# Holding a Greasy Patch Ringed by Charge

## The site and its chemistry

How does a binder grip a surface that is oily in the middle and charged around it? That is the problem posed here by a PadR family transcriptional regulator from unclassified Nonlabens, a member of a family of DNA-binding proteins that control genes. The binder is a nanobody. Both the structures and the binding outcomes below are computed predictions; nothing has been measured in a laboratory.

Target sequence: MSNNQLYRGSLTTIILRLLEQEGKMYGYEITQKVKEITGGRMDIKEGALYPSLHKLQTEGHLTVAAEKVENRIRKYYSLTPQGKKQTLTMLSELREYMENMQAITNPKLAF

Starting nanobody sequence: EVQLVESGGGVVQPGGSLRLSCAASGSISSFDIMAWYRQAPGKQRELVALIIDNGTTTSADSVKGRFTISRVNAKDTVYLQMNSLRPEDTALYYCYMLKDRIINDEEYWGQGTLVTVSS

A model of the two together, with the target as the first chain:
Amino acid sequence: MSNNQLYRGSLTTIILRLLEQEGKMYGYEITQKVKEITGGRMDIKEGALYPSLHKLQTEGHLTVAAEKVENRIRKYYSLTPQGKKQTLTMLSELREYMENMQAITNPKLAF
Amino acid sequence: EVQLVESGGGVVQPGGSLRLSCAASGSISSFDIMAWYRQAPGKQRELVALIIDNGTTTSADSVKGRFTISRVNAKDTVYLQMNSLRPEDTALYYCYMLKDRIINDEEYWGQGTLVTVSS
Repeated sequence: MSNNQLYRGSLTTIILRLLEQEGKMYGYEITQKVKEITGGRMDIKEGALYPSLHKLQTEGHLTVAAEKVENRIRKYYSLTPQGKKQTLTMLSELREYMENMQAITNPKLAF
Repeated sequence: EVQLVESGGGVVQPGGSLRLSCAASGSISSFDIMAWYRQAPGKQRELVALIIDNGTTTSADSVKGRFTISRVNAKDTVYLQMNSLRPEDTALYYCYMLKDRIINDEEYWGQGTLVTVSS
């Protein structure tokens, strides 16, 4: 599946899920982790990533901190308590969506 | 390309105050991190204070309680209010701004403004 519209609808959920599992991440780590998990099938571009991060931050789901990494500063993202709650909600909604789509697209539907 | 121009440096006596300004040629609301660094003669450049795009600030221990970073997005300007200045605060102060990118971070530095604290 390489339809960017399908993946765009899931990107905020993916970000929240990764942060819930990893604790804190900066933007590059998020893209690398998704690429690793999906065997290279999903390569998030910064044009999609950073608007999604800013949206989640503005909505109060992410908190940010600056940390020195080697010889420069990076911005790390982590979940707020609201963001943790939102992660559970979005995963539940995604699971329901997948169940519904599986039911609708089942090739062995009885007549 | 964004250019950063610092101002407000000068000579001041111990215990005095200065306010540094950093005017950006573009919108500062697009930056992830804005900061002030300083470099004293013969020393390594060090972080003084930073502000993240959500408004959270952090200061170095050596200036905590004395220096305050702030910004006004409508003016595309970042400030450093320096109070209770000491001779060890003498340094060239640099404005710094960063856009976090996947491949190459976009880092912007000003040319510096000199602060001298002497009696």

Numbering runs sequentially along each chain, not by an antibody scheme. On the target, helices and a nearby loop supply Y28, T31, E46, L49 and Y50, while strands supply V64, A65, A66, R72, I73 and K75. In the starting model, the binder's I52 and L50 (CDR2) lie on the greasy strand residues, D32 (CDR1) and D53 (CDR2) pair with K75, and I102 (CDR3) nestles among the helices. Nearby, binder D100 and D105 face target arginines, and R101 faces E46.

## Where CDR2 meets the strands

Could I to K at position 52 give the binder a tighter hold on the target?

Prediction: No, a looser hold. I52 rests on the target's V64, A65 and A66. The model finds no dependable placement for K52, so its new contacts can't be read. A likely reason is that a charged side chain suits this oily spot poorly. The starting design remains the current lead.

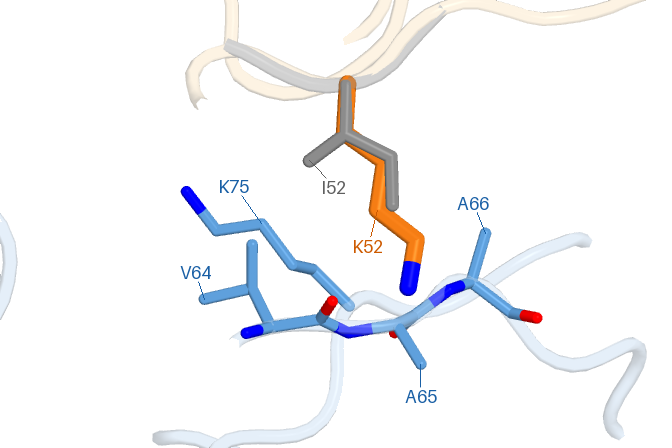
I to K at position 52, laid onto the earlier design's pose, near target V64, A65, A66 and K75; old side chain gray, new one orange, target residues blue. Throughout, dashed lines are the polar contacts of just the one model drawn; the text goes by what most predictions agree on, which may be fewer bonds.

Are L to S at position 50 and D to P at position 100, made together, likely to be harmful to binding?

Prediction: No, likely neutral. S50 only grazes the target's I73, where L50 also covers A66. P100 still rests on Y50 but loses the salt bridge to R74, and binder D105 loses its bridges to R72 and R74. In return, binder Y37 and R45 gain hydrogen bonds to target N71, and L47 touches K68. These gains may offset the losses. The lead is unchanged.

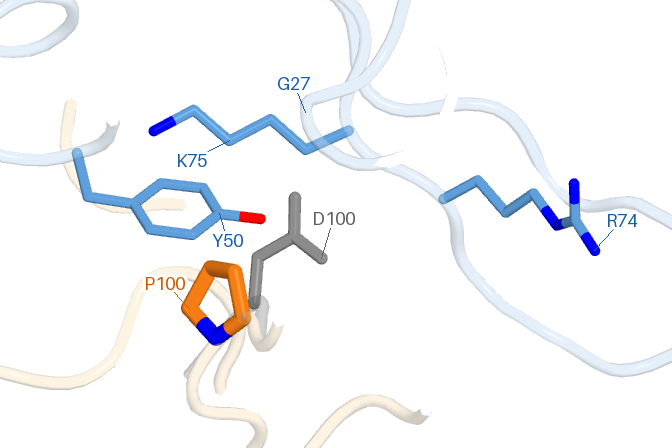
D to P at position 100, with target G27, Y50, R74 and K75.

## Where CDR3 meets the helices

What consequence do D to Y at position 100 and I to L at position 102 have together for binding?

Prediction: Binding becomes weaker. In the current lead, D100 touches target Y50 and pairs with R74, while I102 packs among Y28, T31, E46, L49 and Y50. Neither new side chain settles into a trustworthy position. Y100 gives up a negative charge near R74, but the contacts can't show which mutation costs more. Neither is kept.

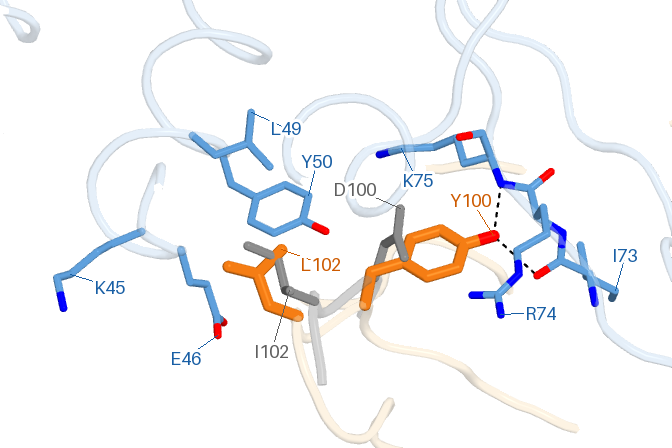
I to L at position 102 and D to Y at position 100, near target K45, E46, L49, Y50, I73, R74 and K75.

Could D to E at position 100, with I to L at position 103, give the binder a tighter hold?

Prediction: Yes, a tighter hold. E100 swaps the bridge to R74 for side-chain hydrogen bonds to the backbone of target G27 and to Y77, and stays against Y50. L103 makes only light contact with Y28 and E46, much as I103 did with E46. Glutamate's extra length, with its charge kept, may help it reach these partners, though the credit is shared. Both mutations carry forward in the new current lead.

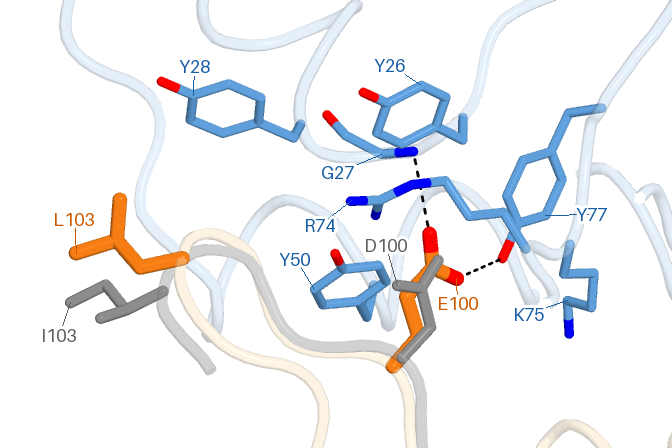
D to E at position 100 and I to L at position 103, with target Y26, G27, Y28, Y50, R74, K75 and Y77.

## From K75 across to the helices

Is D to S at position 53 likely to be harmful to binding?

Prediction: Yes, likely very harmful. D53 hydrogen-bonds to the target's Q57 and forms a salt bridge with K75. S53 has no reliable modelled position. Serine carries no charge, so it cannot replace that bridge, which probably explains much of the loss. D53 stays.

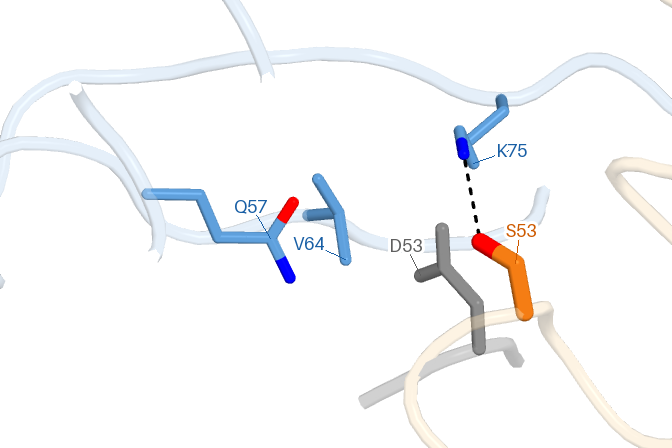
D to S at position 53, near target Q57, V64 and K75.

What consequence does I to F at position 102 have for the binding of the binder to the target?

Prediction: Binding becomes stronger. F102 touches the same target residues as I102 did: Y28, T31, K45, E46, L49 and Y50. Its backbone hydrogen bond to E46 also survives, although binder D105 loses its bridge to R74. The flat aromatic ring perhaps suits a pocket lined by two tyrosines. F102 joins the current lead.

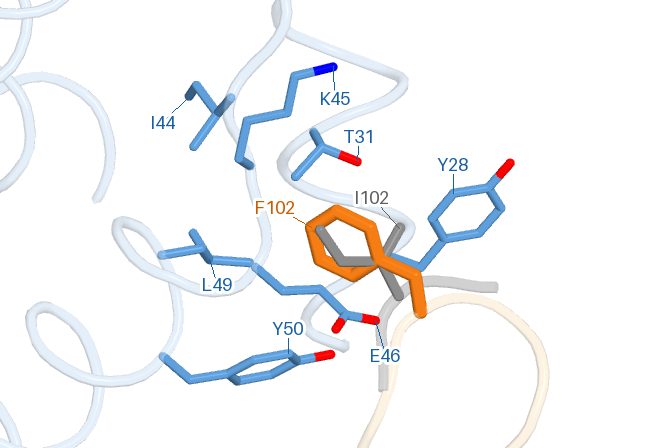
I to F at position 102, among target Y28, T31, I44, K45, E46, L49 and Y50.

Could R to Y at position 101 give the binder a tighter hold on the target?

Prediction: No, a looser hold. Y101 still lies against target E46, as R101 did, but it lacks the positive charge that suits an acidic neighbor, a plausible cause. Elsewhere, D53 loses Q57, N54 loses V64, and E100 trades its bond to the G27 backbone for a salt bridge with R74. R101 stays in the lead.

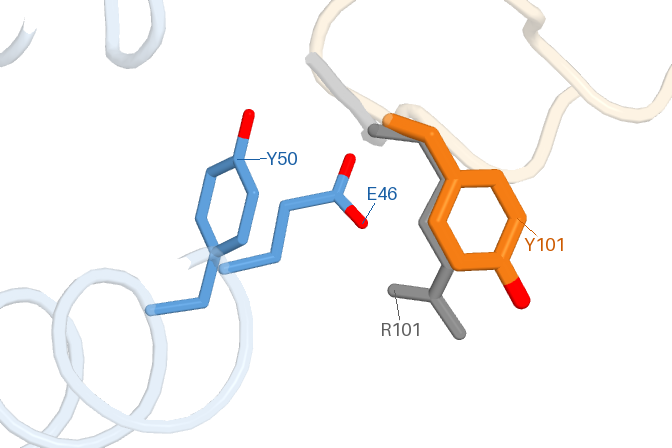
R to Y at position 101, beside target E46 and Y50.

Are L to M at position 98 and N to Y at position 104 likely to be harmful to binding?

Prediction: No, likely beneficial. Yet M98 merely brushes the target's I73, just as L98 did, and position 104 has no lasting target contact before or after. The contacts therefore don't explain the gain, nor do they show which mutation brings it. Both enter the current lead.

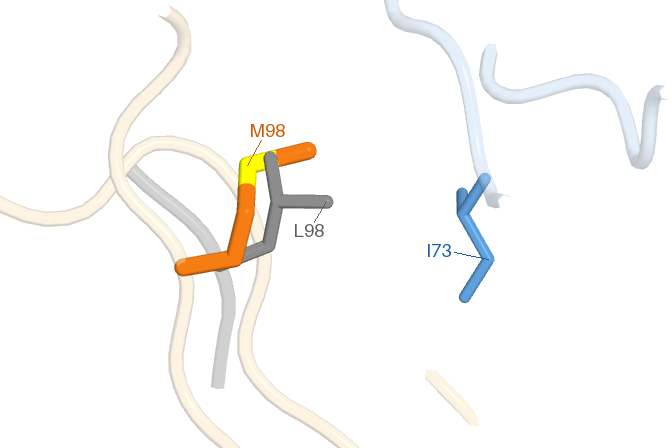
L to M at position 98, near target I73.

## The K75 corner and the edges of CDR3

What consequence do D to L at position 32 and I to V at position 52 have together for binding?

Prediction: Binding becomes much weaker. D32 hydrogen-bonds to target H54 and pairs with K75; I52 covers V64, A65 and A66. The mutant's contacts here can't be modelled with confidence. Leucine cannot form a salt bridge with K75, a probable part of the problem, but the share due to V52 is unknown. The lead stands.

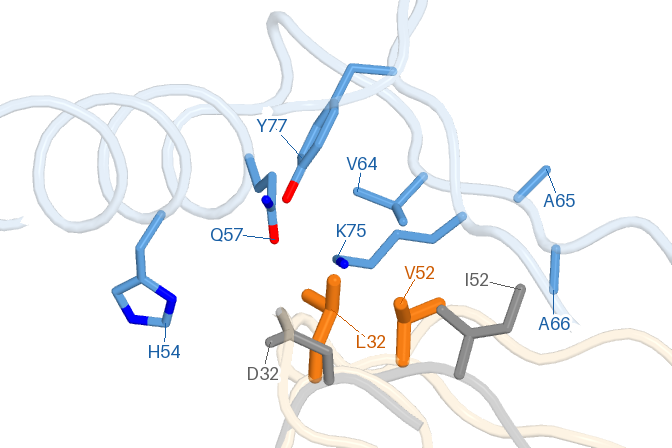
D to L at position 32 and I to V at position 52, near target H54, Q57, V64, A65, A66, K75 and Y77.

Could N to T at position 54, with E to H at position 100, give the binder a tighter hold?

Prediction: No, a much looser hold. N54 sits on target V64, while E100 bonds to the G27 backbone and Y77 and touches Y50. Where the new side chains go is uncertain. Histidine lacks glutamate's full negative charge, which may matter, but the two mutations aren't separated. Both are dropped.

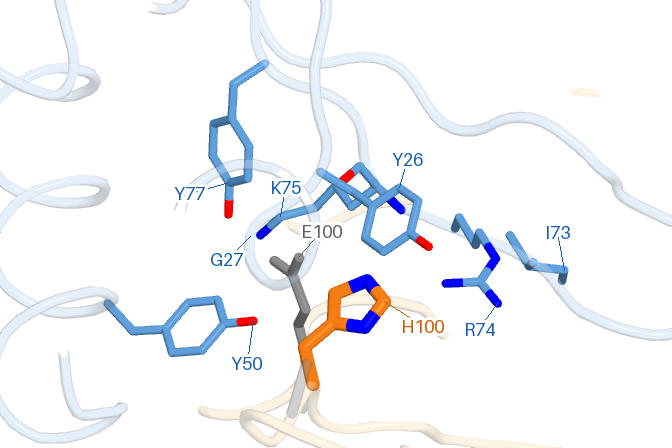
E to H at position 100, near target Y26, G27, Y50, I73, R74, K75 and Y77.

Is D to Y at position 105 likely to be harmful to binding?

Prediction: Yes, likely very harmful. D105 forms a salt bridge with the target's R72. The model offers no firm position for Y105, but a neutral tyrosine can't make that charge pair, the likeliest reason for the drop. D105 remains.

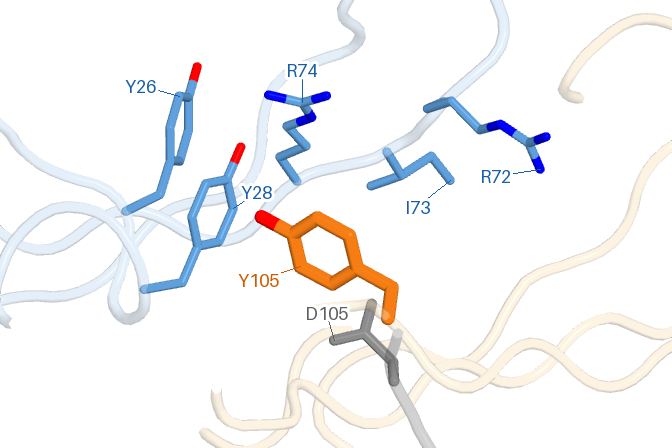
D to Y at position 105, near target Y26, Y28, R72, I73 and R74.

## The CDR3 center and its neighbors

What consequence does F to W at position 102 have for the binding of the binder to the target?

Prediction: Binding becomes much weaker. W102 reaches I44 and keeps Y28, T31, K45, E46 and L49, but loses target Y50 and the backbone hydrogen bond to E46. Binder R101 gains a salt bridge with E46 while its own backbone loses Y50. The larger ring system may simply fit less well. F102 stays.

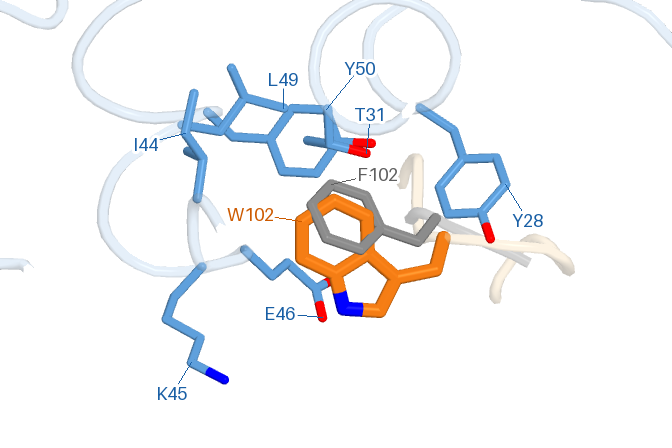
F to W at position 102, among target Y28, T31, I44, K45, E46, L49 and Y50.

Could D to E at position 32, with E to W at position 100, give the binder a tighter hold?

Prediction: No, a much looser hold. The lead's D32 serves target H54 and K75, and its E100 serves G27, Y50 and Y77. Neither replacement has a clear modelled pose. E32 keeps the charge on a longer chain, whereas W100 discards it; that second change may hurt, but the pair can't be untangled. The lead holds.

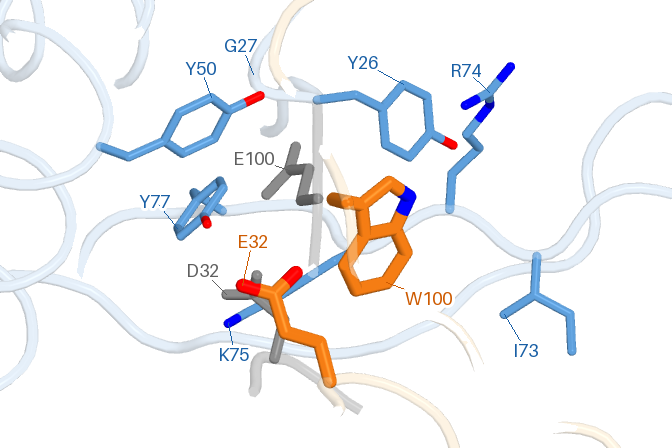
E to W at position 100 and D to E at position 32, near target Y26, G27, Y50, I73, R74, K75 and Y77.

Are D to N at position 32 and N to R at position 54, made together, likely to be harmful to binding?

Prediction: Yes, likely very harmful. N32 only skims target K75, and R54 finds no stable partner where N54 had V64. Binder L50 also loses I73, E100 loses the G27 backbone, and R101 loses Y50, though E100 now touches K75. Neutral asparagine can't keep D32's salt bridge, probably one cause among several. Neither mutation is kept.

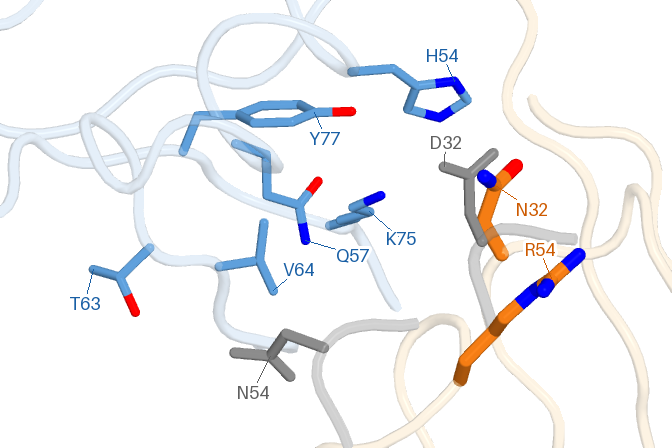
D to N at position 32 and N to R at position 54, near target H54, Q57, T63, V64, K75 and Y77.

What consequence do E to D at position 100 and R to Y at position 101 have together for binding?

Prediction: Binding becomes much weaker. R101 touches target E46 and bonds through its backbone to Y50; E100 holds G27, Y50 and Y77. The mutant's contacts are unresolved. R to Y alone already looks harmful in an earlier lead, so it may account for part of this loss. The shorter D100 may add to it. The lead is unchanged.

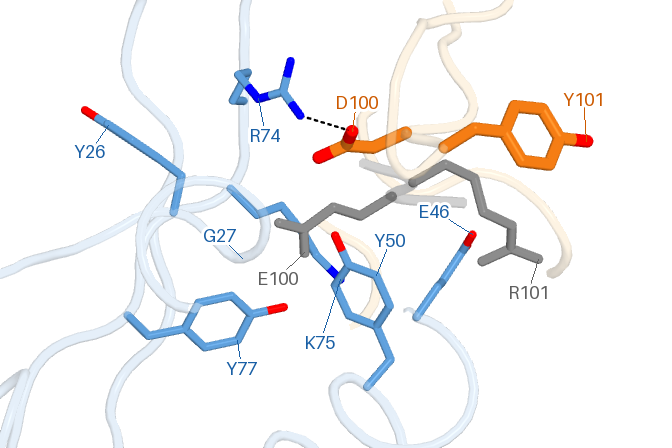
E to D at position 100 and R to Y at position 101, near target Y26, G27, E46, Y50, R74, K75 and Y77.

Could N to D at position 54, with F to I at position 102, give the binder a tighter hold?

Prediction: No, a looser hold. D54 still rests on target V64. I102 touches the same residues as F102, but its backbone bonds to Y50 instead of E46, and binder I33 gains K75. Losing the aromatic ring may be the cost, in keeping with the earlier gain from I to F, though D54 could contribute. F102 and N54 stay.

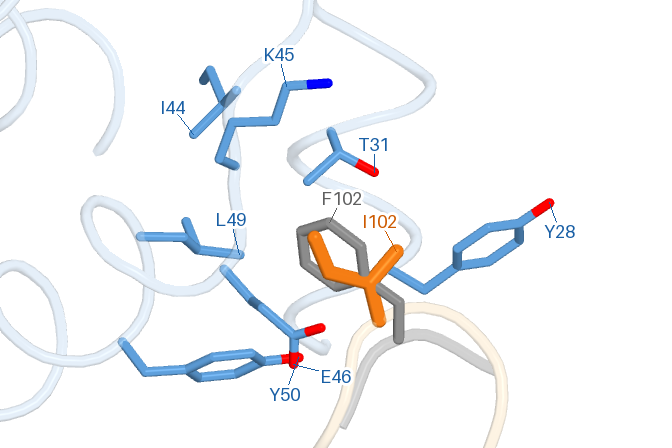
F to I at position 102, among target Y28, T31, I44, K45, E46, L49 and Y50.

## Back to Q57 and K75

Is D to N at position 53 likely to be harmful to binding?

Prediction: Yes, likely harmful. N53 keeps the hydrogen bond to target Q57 and adds one to K75, but the salt bridge with K75 is gone. Since asparagine is neutral, the missing charge is the natural suspect. D53 stays in the lead.

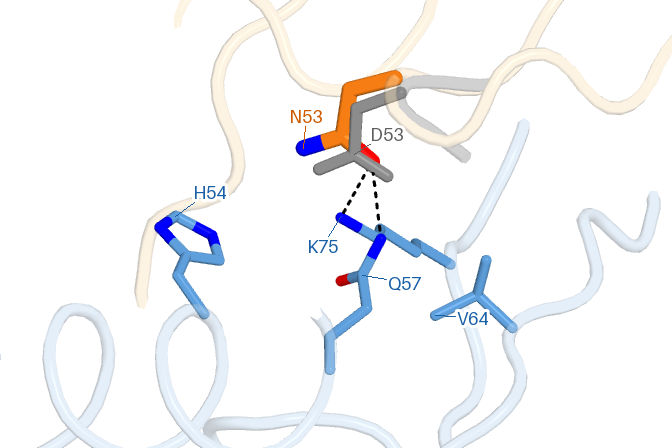
D to N at position 53, near target H54, Q57, V64 and K75.

What consequence do E to P at position 100 and F to L at position 102 have together for binding?

Prediction: Binding becomes weaker. P100 keeps only target Y50, giving up the bonds to G27 and Y77. L102 loses K45 and L49 but keeps its backbone bond to E46, and binder I52 slips off V64. Proline's side chain can't hydrogen-bond, a likely handicap, but the blame is shared. Both are set aside.

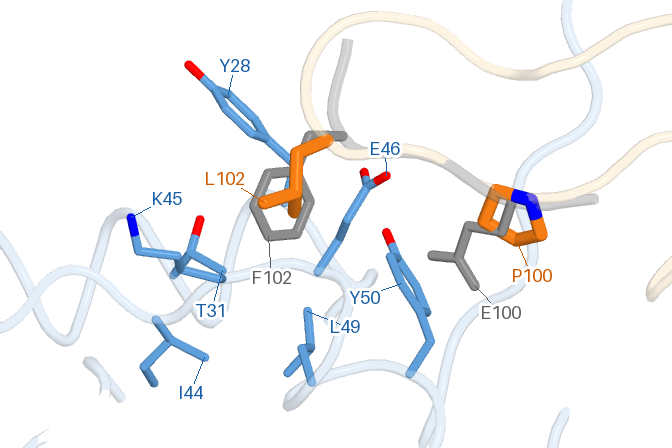
F to L at position 102 and E to P at position 100, near target Y28, T31, I44, K45, E46, L49 and Y50.

Could D to S at position 32, with D to A at position 53, give the binder a tighter hold?

Prediction: No, a much looser hold. Both aspartates pair with target K75, and they also bond to H54 and Q57 respectively. No convincing pose emerges for the mutant. Removing two negative charges beside a lysine is the probable cause, with the split between them unknown. Neither mutation is adopted.

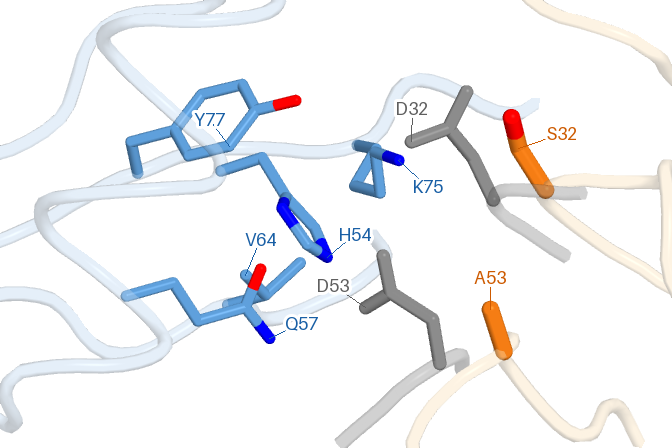
D to S at position 32 and D to A at position 53, near target H54, Q57, V64, K75 and Y77.

## What this target wants from a binder

The best design overall carries five mutations from the start: L98M, D100E, I102F, I103L and N104Y. It is predicted to bind far better than the starting nanobody, with moderate confidence in its modelled interface.

Final nanobody sequence: EVQLVESGGGVVQPGGSLRLSCAASGSISSFDIMAWYRQAPGKQRELVALIIDNGTTTSADSVKGRFTISRVNAKDTVYLQMNSLRPEDTALYYCYMMKERFLYDEEYWGQGTLVTVSS

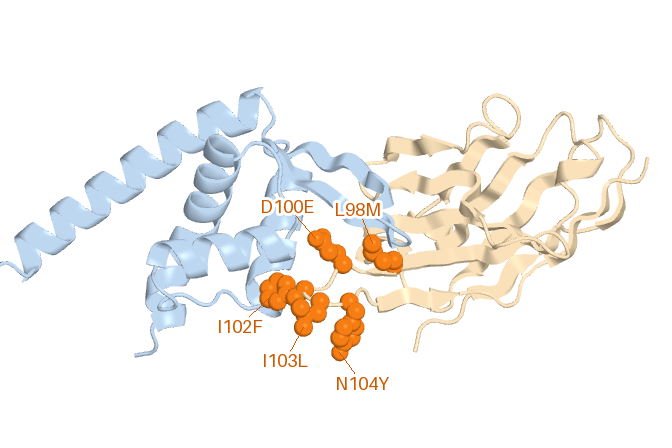
The whole final complex, with the target pale blue, the binder pale orange and the side chains that differ from the start as orange spheres.

The predictions favor a negative charge facing the target's K75. At position 53, aspartate is preferred: asparagine alone looks worse, and serine alone far worse. Position 32 also seems to want aspartate, but each replacement there came with a second mutation. Aspartate at 105, opposite R72, is supported by the single tyrosine mutant.

Among the helices, the predictions favor phenylalanine at 102. It beats isoleucine directly, and tryptophan appears too large. Leucine also fares poorly, though only in combined mutants. Arginine at 101 suits the area near E46 better than tyrosine does. At 100, glutamate is the best supported choice, reaching G27 and Y77, although its gain arrived with L103.

On the strands, a greasy side chain at 52 suits V64, A65 and A66, and lysine there is best avoided. Position 50 may tolerate serine, a hint from one combined mutant. Asparagine at 54 is kept, but its own importance is untested. The benefit of M98 and Y104 remains unexplained, so it offers no general rule.